The surface this nanobody covers is mostly helical, a patch of phenylalanine, leucine, isoleucine and methionine side chains with serines and charged residues around it. It belongs to an HPt domain-containing protein from Gammaproteobacteria. Every structure and binding effect here is computed, not measured.

Target: MIDKQKFQEIKEIMGDGFDDFIKLFLQELQADIDILQHTADFDIIHLKAHSQKSSCLLMGAIELADIFLHIEQLAKDKKNVVKLIDKLPVLLKKISQIL

Starting nanobody: EVQLVESGGGLVQPGGSLRLSCAASGGTFVNFPWGWFRQAPGKEREFVAAILIKSGGAAYADSVKGRFTISADNSKNTAYLQMNSLKPEDTAVYYCAKDFTLPNVDWGQGTLVTVSS

Folding the sequences together gives this model.
Amino acid sequence: MIDKQKFQEIKEIMGDGFDDFIKLFLQELQADIDILQHTADFDIIHLKAHSQKSSCLLMGAIELADIFLHIEQLAKDKKNVVKLIDKLPVLLKKISQIL
Amino acid sequence: EVQLVESGGGLVQPGGSLRLSCAASGGTFVNFPWGWFRQAPGKEREFVAAILIKSGGAAYADSVKGRFTISADNSKNTAYLQMNSLKPEDTAVYYCAKDFTLPNVDWGQGTLVTVSS
């Protein structure tokens, strides 16, 4: 779920800079999702999941943040993350359509 | 906690340039955005520019696009704002912030920029 109140608060802070800032956030998120879909390196997976969990929480992308939290935890234990990673593109698309 | 120190403000003529710096110390940083904001006398604080450290991508308020450039040096934990073609309406106290989407933003003390003939 997207925290719409949080997005509105960021929009109020940033004014006319909001649209460009959100585009940058989504571009970075898409780039990391692409990496996660093509790597088997658990250290890379852990690092990217930890980073994007934090960014998503700050932006109010709560559902994405929760998925990144679980990927982070599984990657730390070298457990399978494929099903969770496969959820990311759909959620990113939904968030992109709302913004 | 994170401590932020802005510098580089001063008095400059219209059309002039200034480069602001924001040095951060303390705390732990993870791919969070740097931002520059400003507050003119009698006005609310307004967004100027933001940079996403990971990609180096930047967003700007419409009033400063093409004139201001934000950058960052992660090795020095410092953000910069290059301000060109300055106008009197750019007169303000400039603040940097890190993680500025959080409710409790860690603001610096600010640096005064005065653009006047």

Numbering runs sequentially along each chain, not by an antibody scheme. The binder's CDR1 loop meets target Phe21, Ser51 and Leu58, CDR2 follows the helix bearing Phe21, Leu24 and Glu28, and CDR3 reaches Lys6, Ile10, Met14 and Leu58. Each mutant is built from the parent, meaning the best binder so far.

The first mutant swaps phenylalanine 32 to tyrosine and glycine 57 to leucine. The phenylalanine rests on target Leu58, and the glycine grazes target Leu24. The pair greatly weakens predicted binding. No reliable complex emerges, so contacts cannot explain the loss.

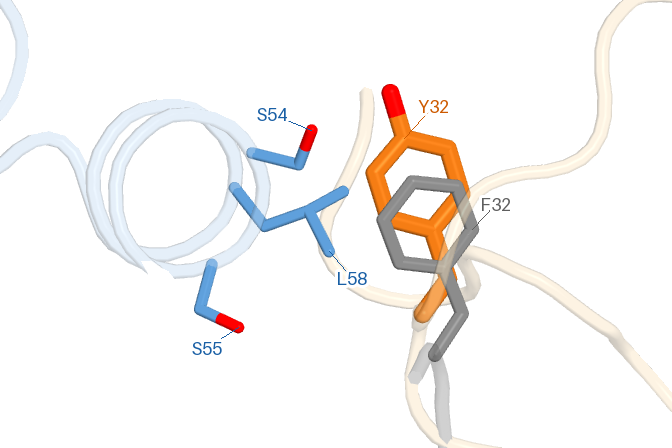
Phenylalanine 32 to tyrosine near target Ser54, Ser55 and Leu58, with the old side chain gray, the new one orange and target residues blue. Each close-up shows one of several predicted models, with close polar atoms joined by dashes; the description keeps to bonds found in a majority of the models.

Next come valine 30 to alanine and alanine 59 to aspartate, at positions touching target Ser51 and target Asp20 and Phe21, respectively. Predicted binding worsens sharply, with no dependable placement. An acid beside target Asp20 may be repelled.

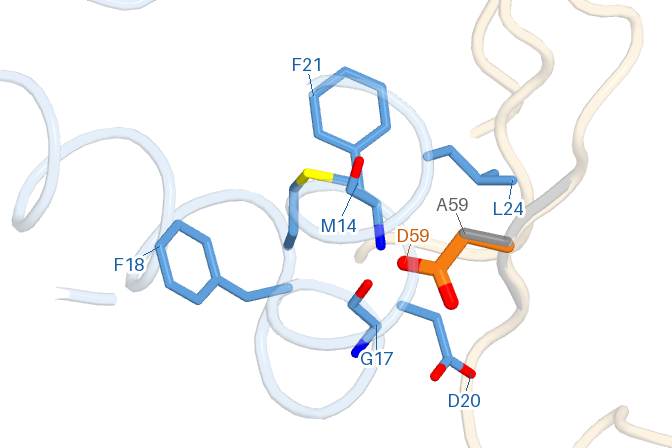
Alanine 59 to aspartate, laid onto the parent's pose, near target Asp20 and Phe21.

Lysine 54 to aspartate is paired with alanine 58 to isoleucine. The lysine forms a salt bridge with target Asp32, close to target Lys48, while the alanine skims target Leu24. These swaps are predicted to weaken binding greatly. The geometry is uncertain, but the charge reversal could turn the bridge into a repulsion.

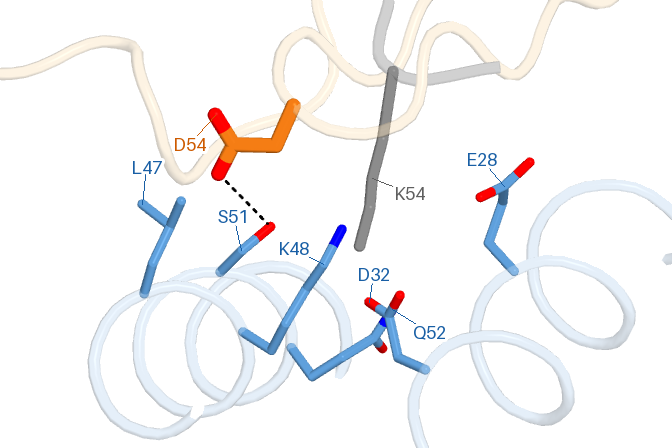
Lysine 54 to aspartate near target Glu28, Asp32 and Lys48.

Alanine 50 to tyrosine and aspartate 99 to glutamate replace a residue against target Phe21 and one brushing target Leu58. Introduced into the parent, they produce a large predicted loss and no convincing complex. Tyrosine may be too bulky for the alanine's space.

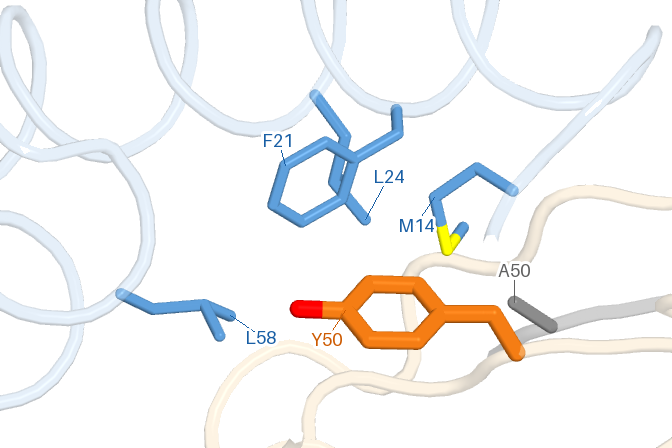
Alanine 50 to tyrosine near target Met14, Phe21 and Leu24.

Alanine 50 to tyrosine also appears with leucine 102 to phenylalanine, whose leucine lies on target Leu58. This combination greatly loosens modelled binding and leaves the pose unresolved. Suspicion falls on the shared tyrosine, though it is never tested alone.

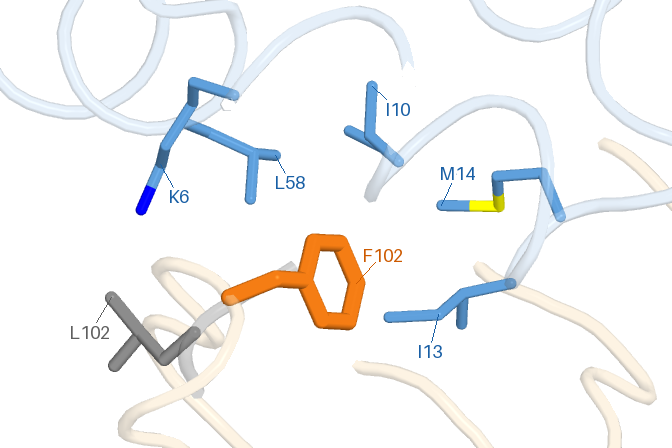
Leucine 102 to phenylalanine near target Lys6, Ile10 and Leu58.

Another mutant carries leucine 52 to arginine and phenylalanine 100 to alanine. The leucine touches target Phe21, Leu24 and Glu28, and the phenylalanine touches target Met14. It is predicted to be much the weaker binder. There is no trustworthy structure, but both swaps plausibly sacrifice hydrophobic packing.

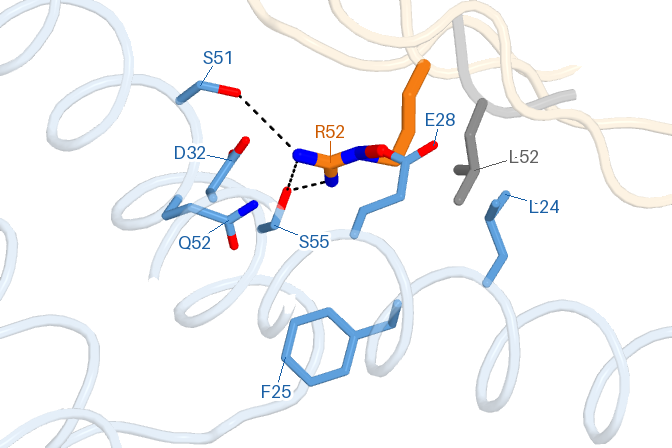
Leucine 52 to arginine near target Leu24, Phe25 and Glu28.

Leucine 52 to phenylalanine, on that same patch, comes with phenylalanine 29 to serine, at a position without lasting target contact. Together they greatly strengthen predicted binding, and both pass into the new parent. Binder Phe52 keeps the leucine's partners and adds target Phe25, while binder Phe32 gains target Met59. Fuller aromatic packing is the likely reason, though the serine, also without steady contact, could help indirectly.

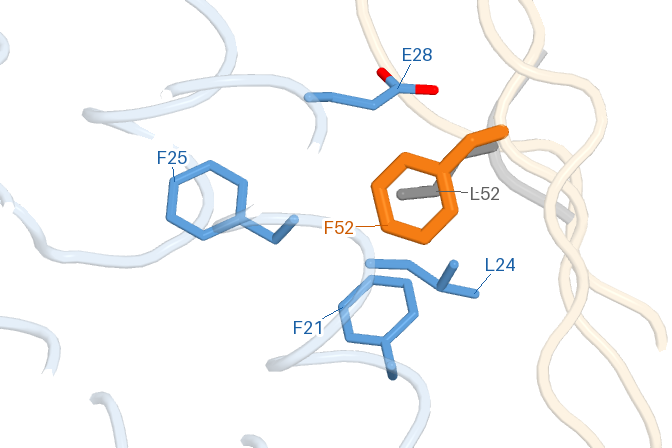
Leucine 52 to phenylalanine with target Phe21, Leu24, Phe25 and Glu28.

In this parent, binder Asp99 rests on target Leu58, and binder Phe100 on target Met14 and Phe21. With aspartate 99 to glutamate and phenylalanine 100 to leucine, predicted binding worsens sharply. The model settles on no clear arrangement, leaving the cause open.

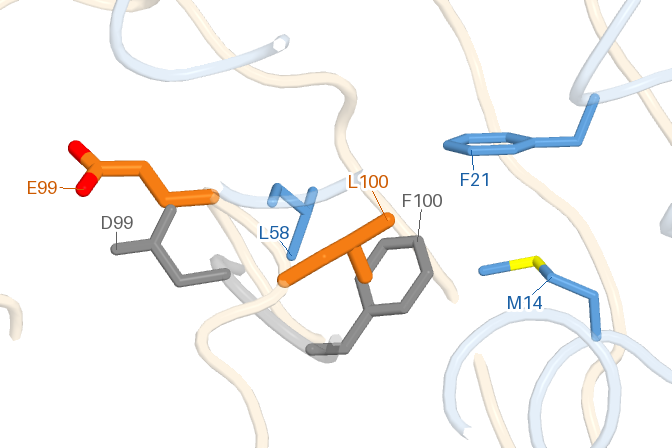
Phenylalanine 100 to leucine and aspartate 99 to glutamate near target Met14, Phe21 and Leu58.

Phenylalanine 32 to methionine and proline 33 to arginine alter CDR1, where the phenylalanine spans target Phe21, Ser55, Leu58 and Met59 and the proline meets target Phe21. The pair is predicted to weaken binding. Methionine reaches only target Ser51 and Ser55. Arginine keeps the proline's contact and hydrogen bonds to target Ser55, but binder Phe52 and Ser55 lose hold of target Glu28. Those losses probably outweigh the gains.

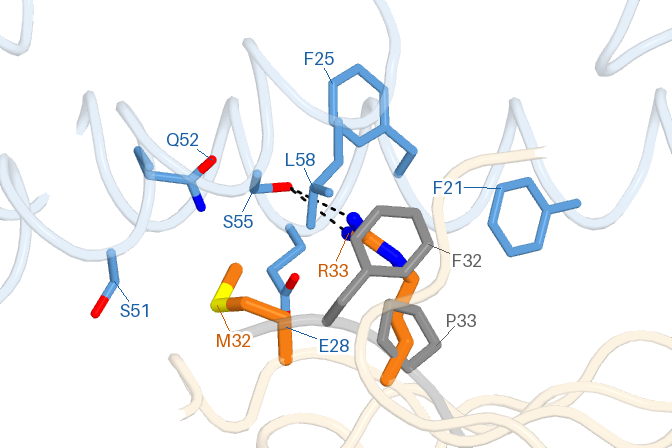
Phenylalanine 32 to methionine and proline 33 to arginine near target Phe21, Glu28 and Ser55.

Phenylalanine 52 to leucine, on the patch around target Phe25, is combined with leucine 102 to serine, beside target Leu58. They produce a large loss in computed binding. The restored leucine misses target Phe25, and the serine only grazes target Lys6 and Leu58, suggesting thinner packing at both sites.

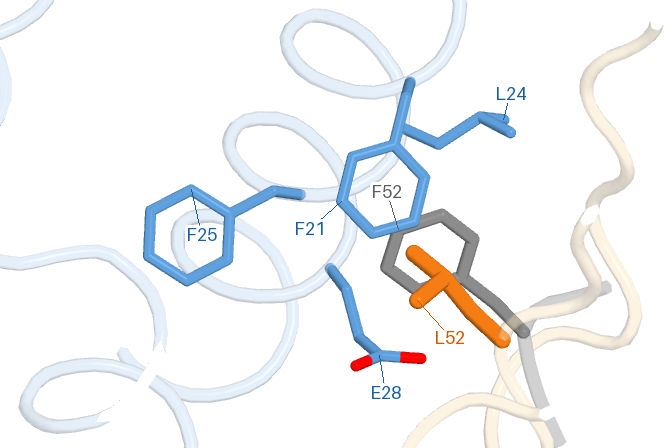
Phenylalanine 52 to leucine with target Phe21, Leu24 and Phe25.

Phenylalanine 52 to leucine next accompanies threonine 101 to leucine. The threonine touches target Ile10, hydrogen bonds to target Leu58's backbone, and bonds through its own backbone to target Lys6. These swaps greatly loosen predicted binding. Binder Leu101 adds hydrophobic contacts but loses the bond to target Leu58, and the target Phe25 contact disappears too. Either loss could matter.

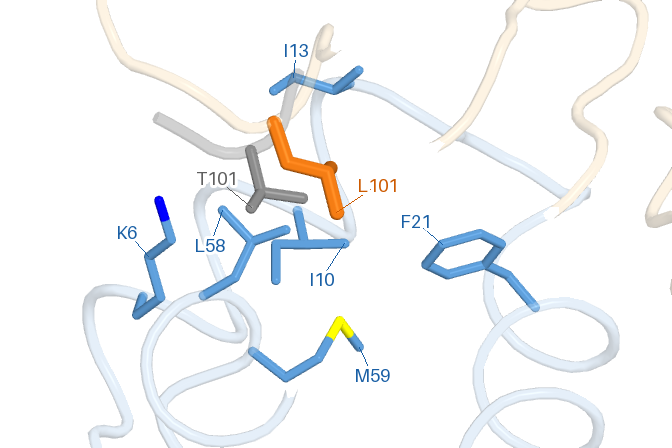
Threonine 101 to leucine near target Lys6, Ile10, Phe21 and Leu58.

Phenylalanine 100 to leucine and threonine 101 to phenylalanine change the neighbors that hold target Met14 and Leu58, respectively. This mutant is by far the weaker predicted binder. The leucine still meets target Met14 and Phe21, and the new ring lies against target Ile10, Leu58 and Met59. Both of the threonine's hydrogen bonds vanish, a likely cost.

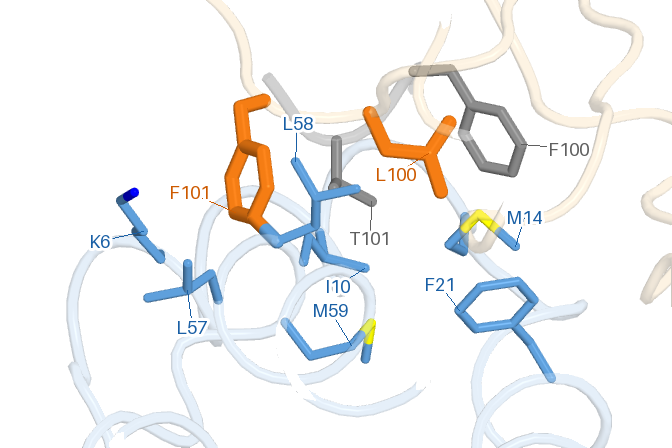
Threonine 101 to phenylalanine and phenylalanine 100 to leucine near target Ile10, Met14 and Leu58.

Phenylalanine 32 to leucine and threonine 101 to leucine replace two residues that share target Leu58. They greatly weaken predicted binding. Binder Leu32 keeps only that contact, and binder Leu101 lacks the threonine's bond to it, so lost packing may compound lost hydrogen bonding.

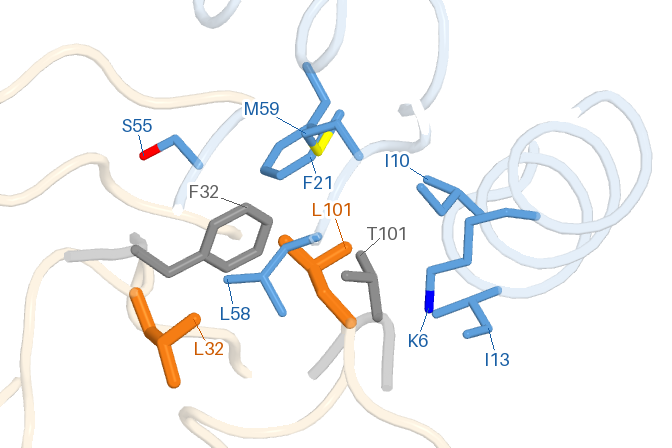
Threonine 101 to leucine and phenylalanine 32 to leucine near target Phe21, Leu58 and Met59.

Threonine 101 to leucine is then paired with valine 30 to glycine, whose valine has no steady target contact in this parent. Modelled binding worsens sharply. The leucine touches target Ile10 and Phe21, but target Leu58 loses both the hydrogen bond and its contact with binder Asp99. This points more directly to the threonine, although glycine could also make CDR1 floppier.

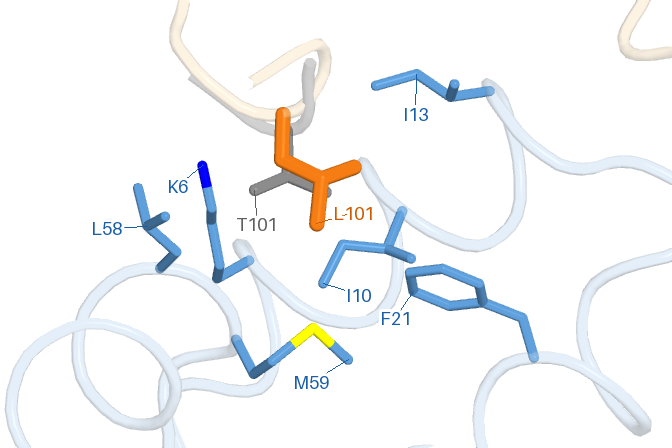
Threonine 101 to leucine with target Ile10, Phe21 and Leu58.

Threonine 101 to methionine and phenylalanine 32 to leucine revisit the pair around target Leu58. They are predicted to weaken binding greatly. Methionine spreads over target Ile10, Phe21, Leu58 and Met59, apparently without making up for the missing hydrogen bond and binder Leu32's narrower reach.

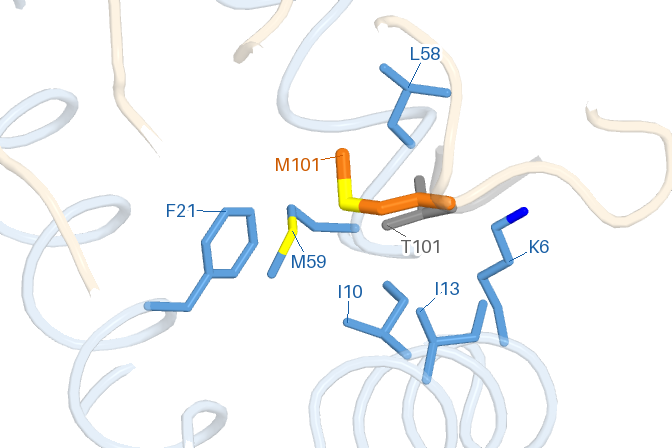
Threonine 101 to methionine near target Ile10, Phe21, Leu58 and Met59.

Phenylalanine 32 to isoleucine and proline 33 to phenylalanine replace the CDR1 neighbors that both touch target Phe21. They produce a large predicted gain, and this mutant becomes the parent. Binder Ile32 lies along target Ser54, Ser55 and Leu58, binder Phe33 covers target Phe21, Leu58 and Met59, and binder Phe100 picks up target Ile13. The swaps seem complementary, with the new ring taking over hydrophobic surface that the old one vacates.

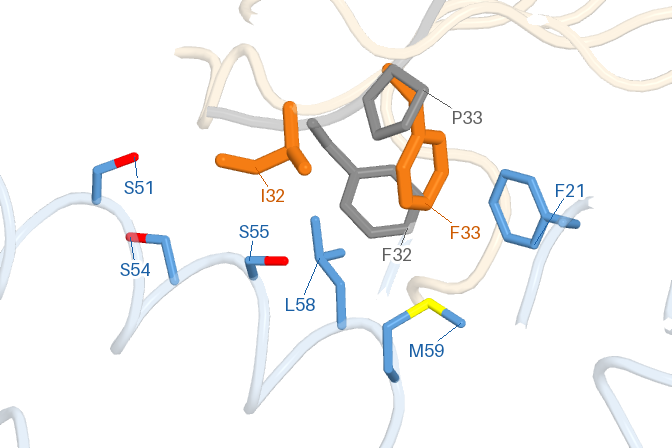
Phenylalanine 32 to isoleucine and proline 33 to phenylalanine near target Phe21, Ser55, Leu58 and Met59.

Phenylalanine 33 to isoleucine and phenylalanine 52 to aspartate exchange two rings that meet target Phe21. They greatly loosen predicted binding. Isoleucine falls short of target Met59, and aspartate makes no lasting contact, probably because an acid suits neither the greasy patch nor nearby target Glu28.

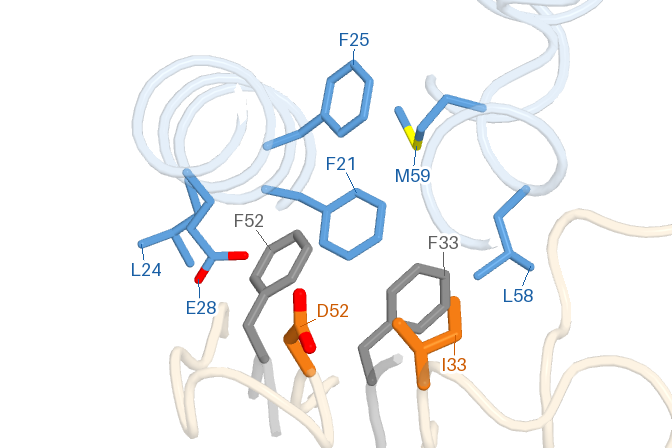
Phenylalanine 33 to isoleucine and phenylalanine 52 to aspartate near target Phe21, Phe25, Glu28 and Met59.

Threonine 101 to tryptophan and leucine 102 to glutamine change two CDR3 contacts with target Leu58. This mutant is the weaker predicted binder. Tryptophan touches a broad area, including target Phe7, Phe18 and Ile22, and hydrogen bonds to target Met59's backbone. Yet the threonine's bonds are gone and glutamine only skims target Leu58, which may outweigh the extra surface.

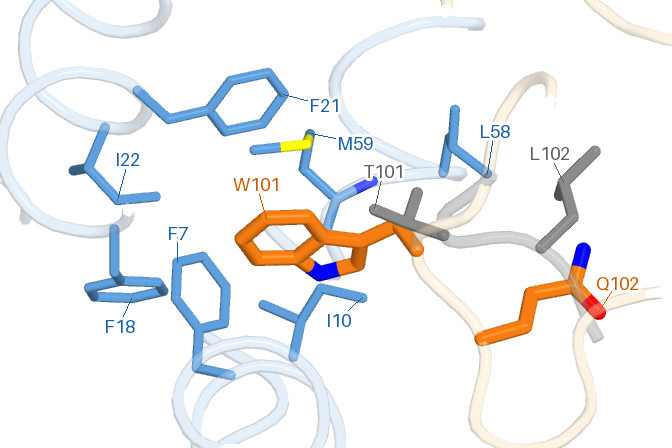
Threonine 101 to tryptophan and leucine 102 to glutamine near target Phe7, Phe18, Leu58 and Met59.

The best design overall, predicted to bind far better than the start, carries phenylalanine 29 to serine, phenylalanine 32 to isoleucine, proline 33 to phenylalanine and leucine 52 to phenylalanine.

Final nanobody: EVQLVESGGGLVQPGGSLRLSCAASGGTSVNIFWGWFRQAPGKEREFVAAIFIKSGGAAYADSVKGRFTISADNSKNTAYLQMNSLKPEDTAVYYCAKDFTLPNVDWGQGTLVTVSS

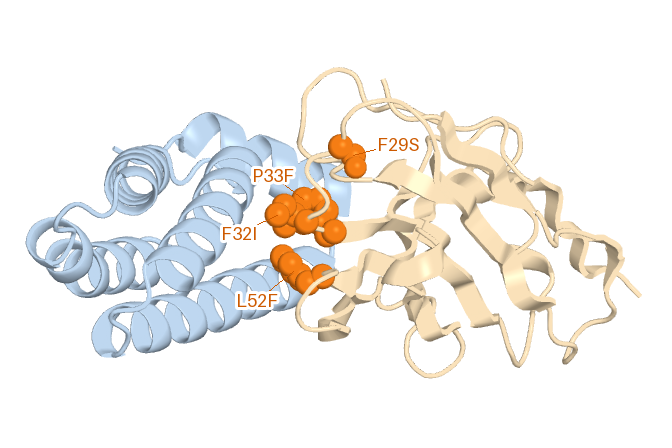
The final complex, with the target pale blue, the binder pale orange and side chains that differ from the start as orange spheres.

The predictions favor aromatic rings at binder positions 33 and 52, sharing target Phe21 and extending to target Met59 and Phe25, with isoleucine alongside at 32. In CDR3 they favor a hydrogen-bonding threonine at 101 between hydrophobic Phe100 and Leu102. Around this core, binder Ser55 bonds to target Glu28, framework Phe37 and Phe47 cover target Ile13 and Met14, and framework Lys65 pairs with target Asp20.

Because the swaps come in pairs, advice on single positions is inference. On the binder, the predictions argue against bulk at 50, charge at 52, acids at 54 or 59, and trading the hydrogen bonding of Thr101 for a larger, greasier side chain.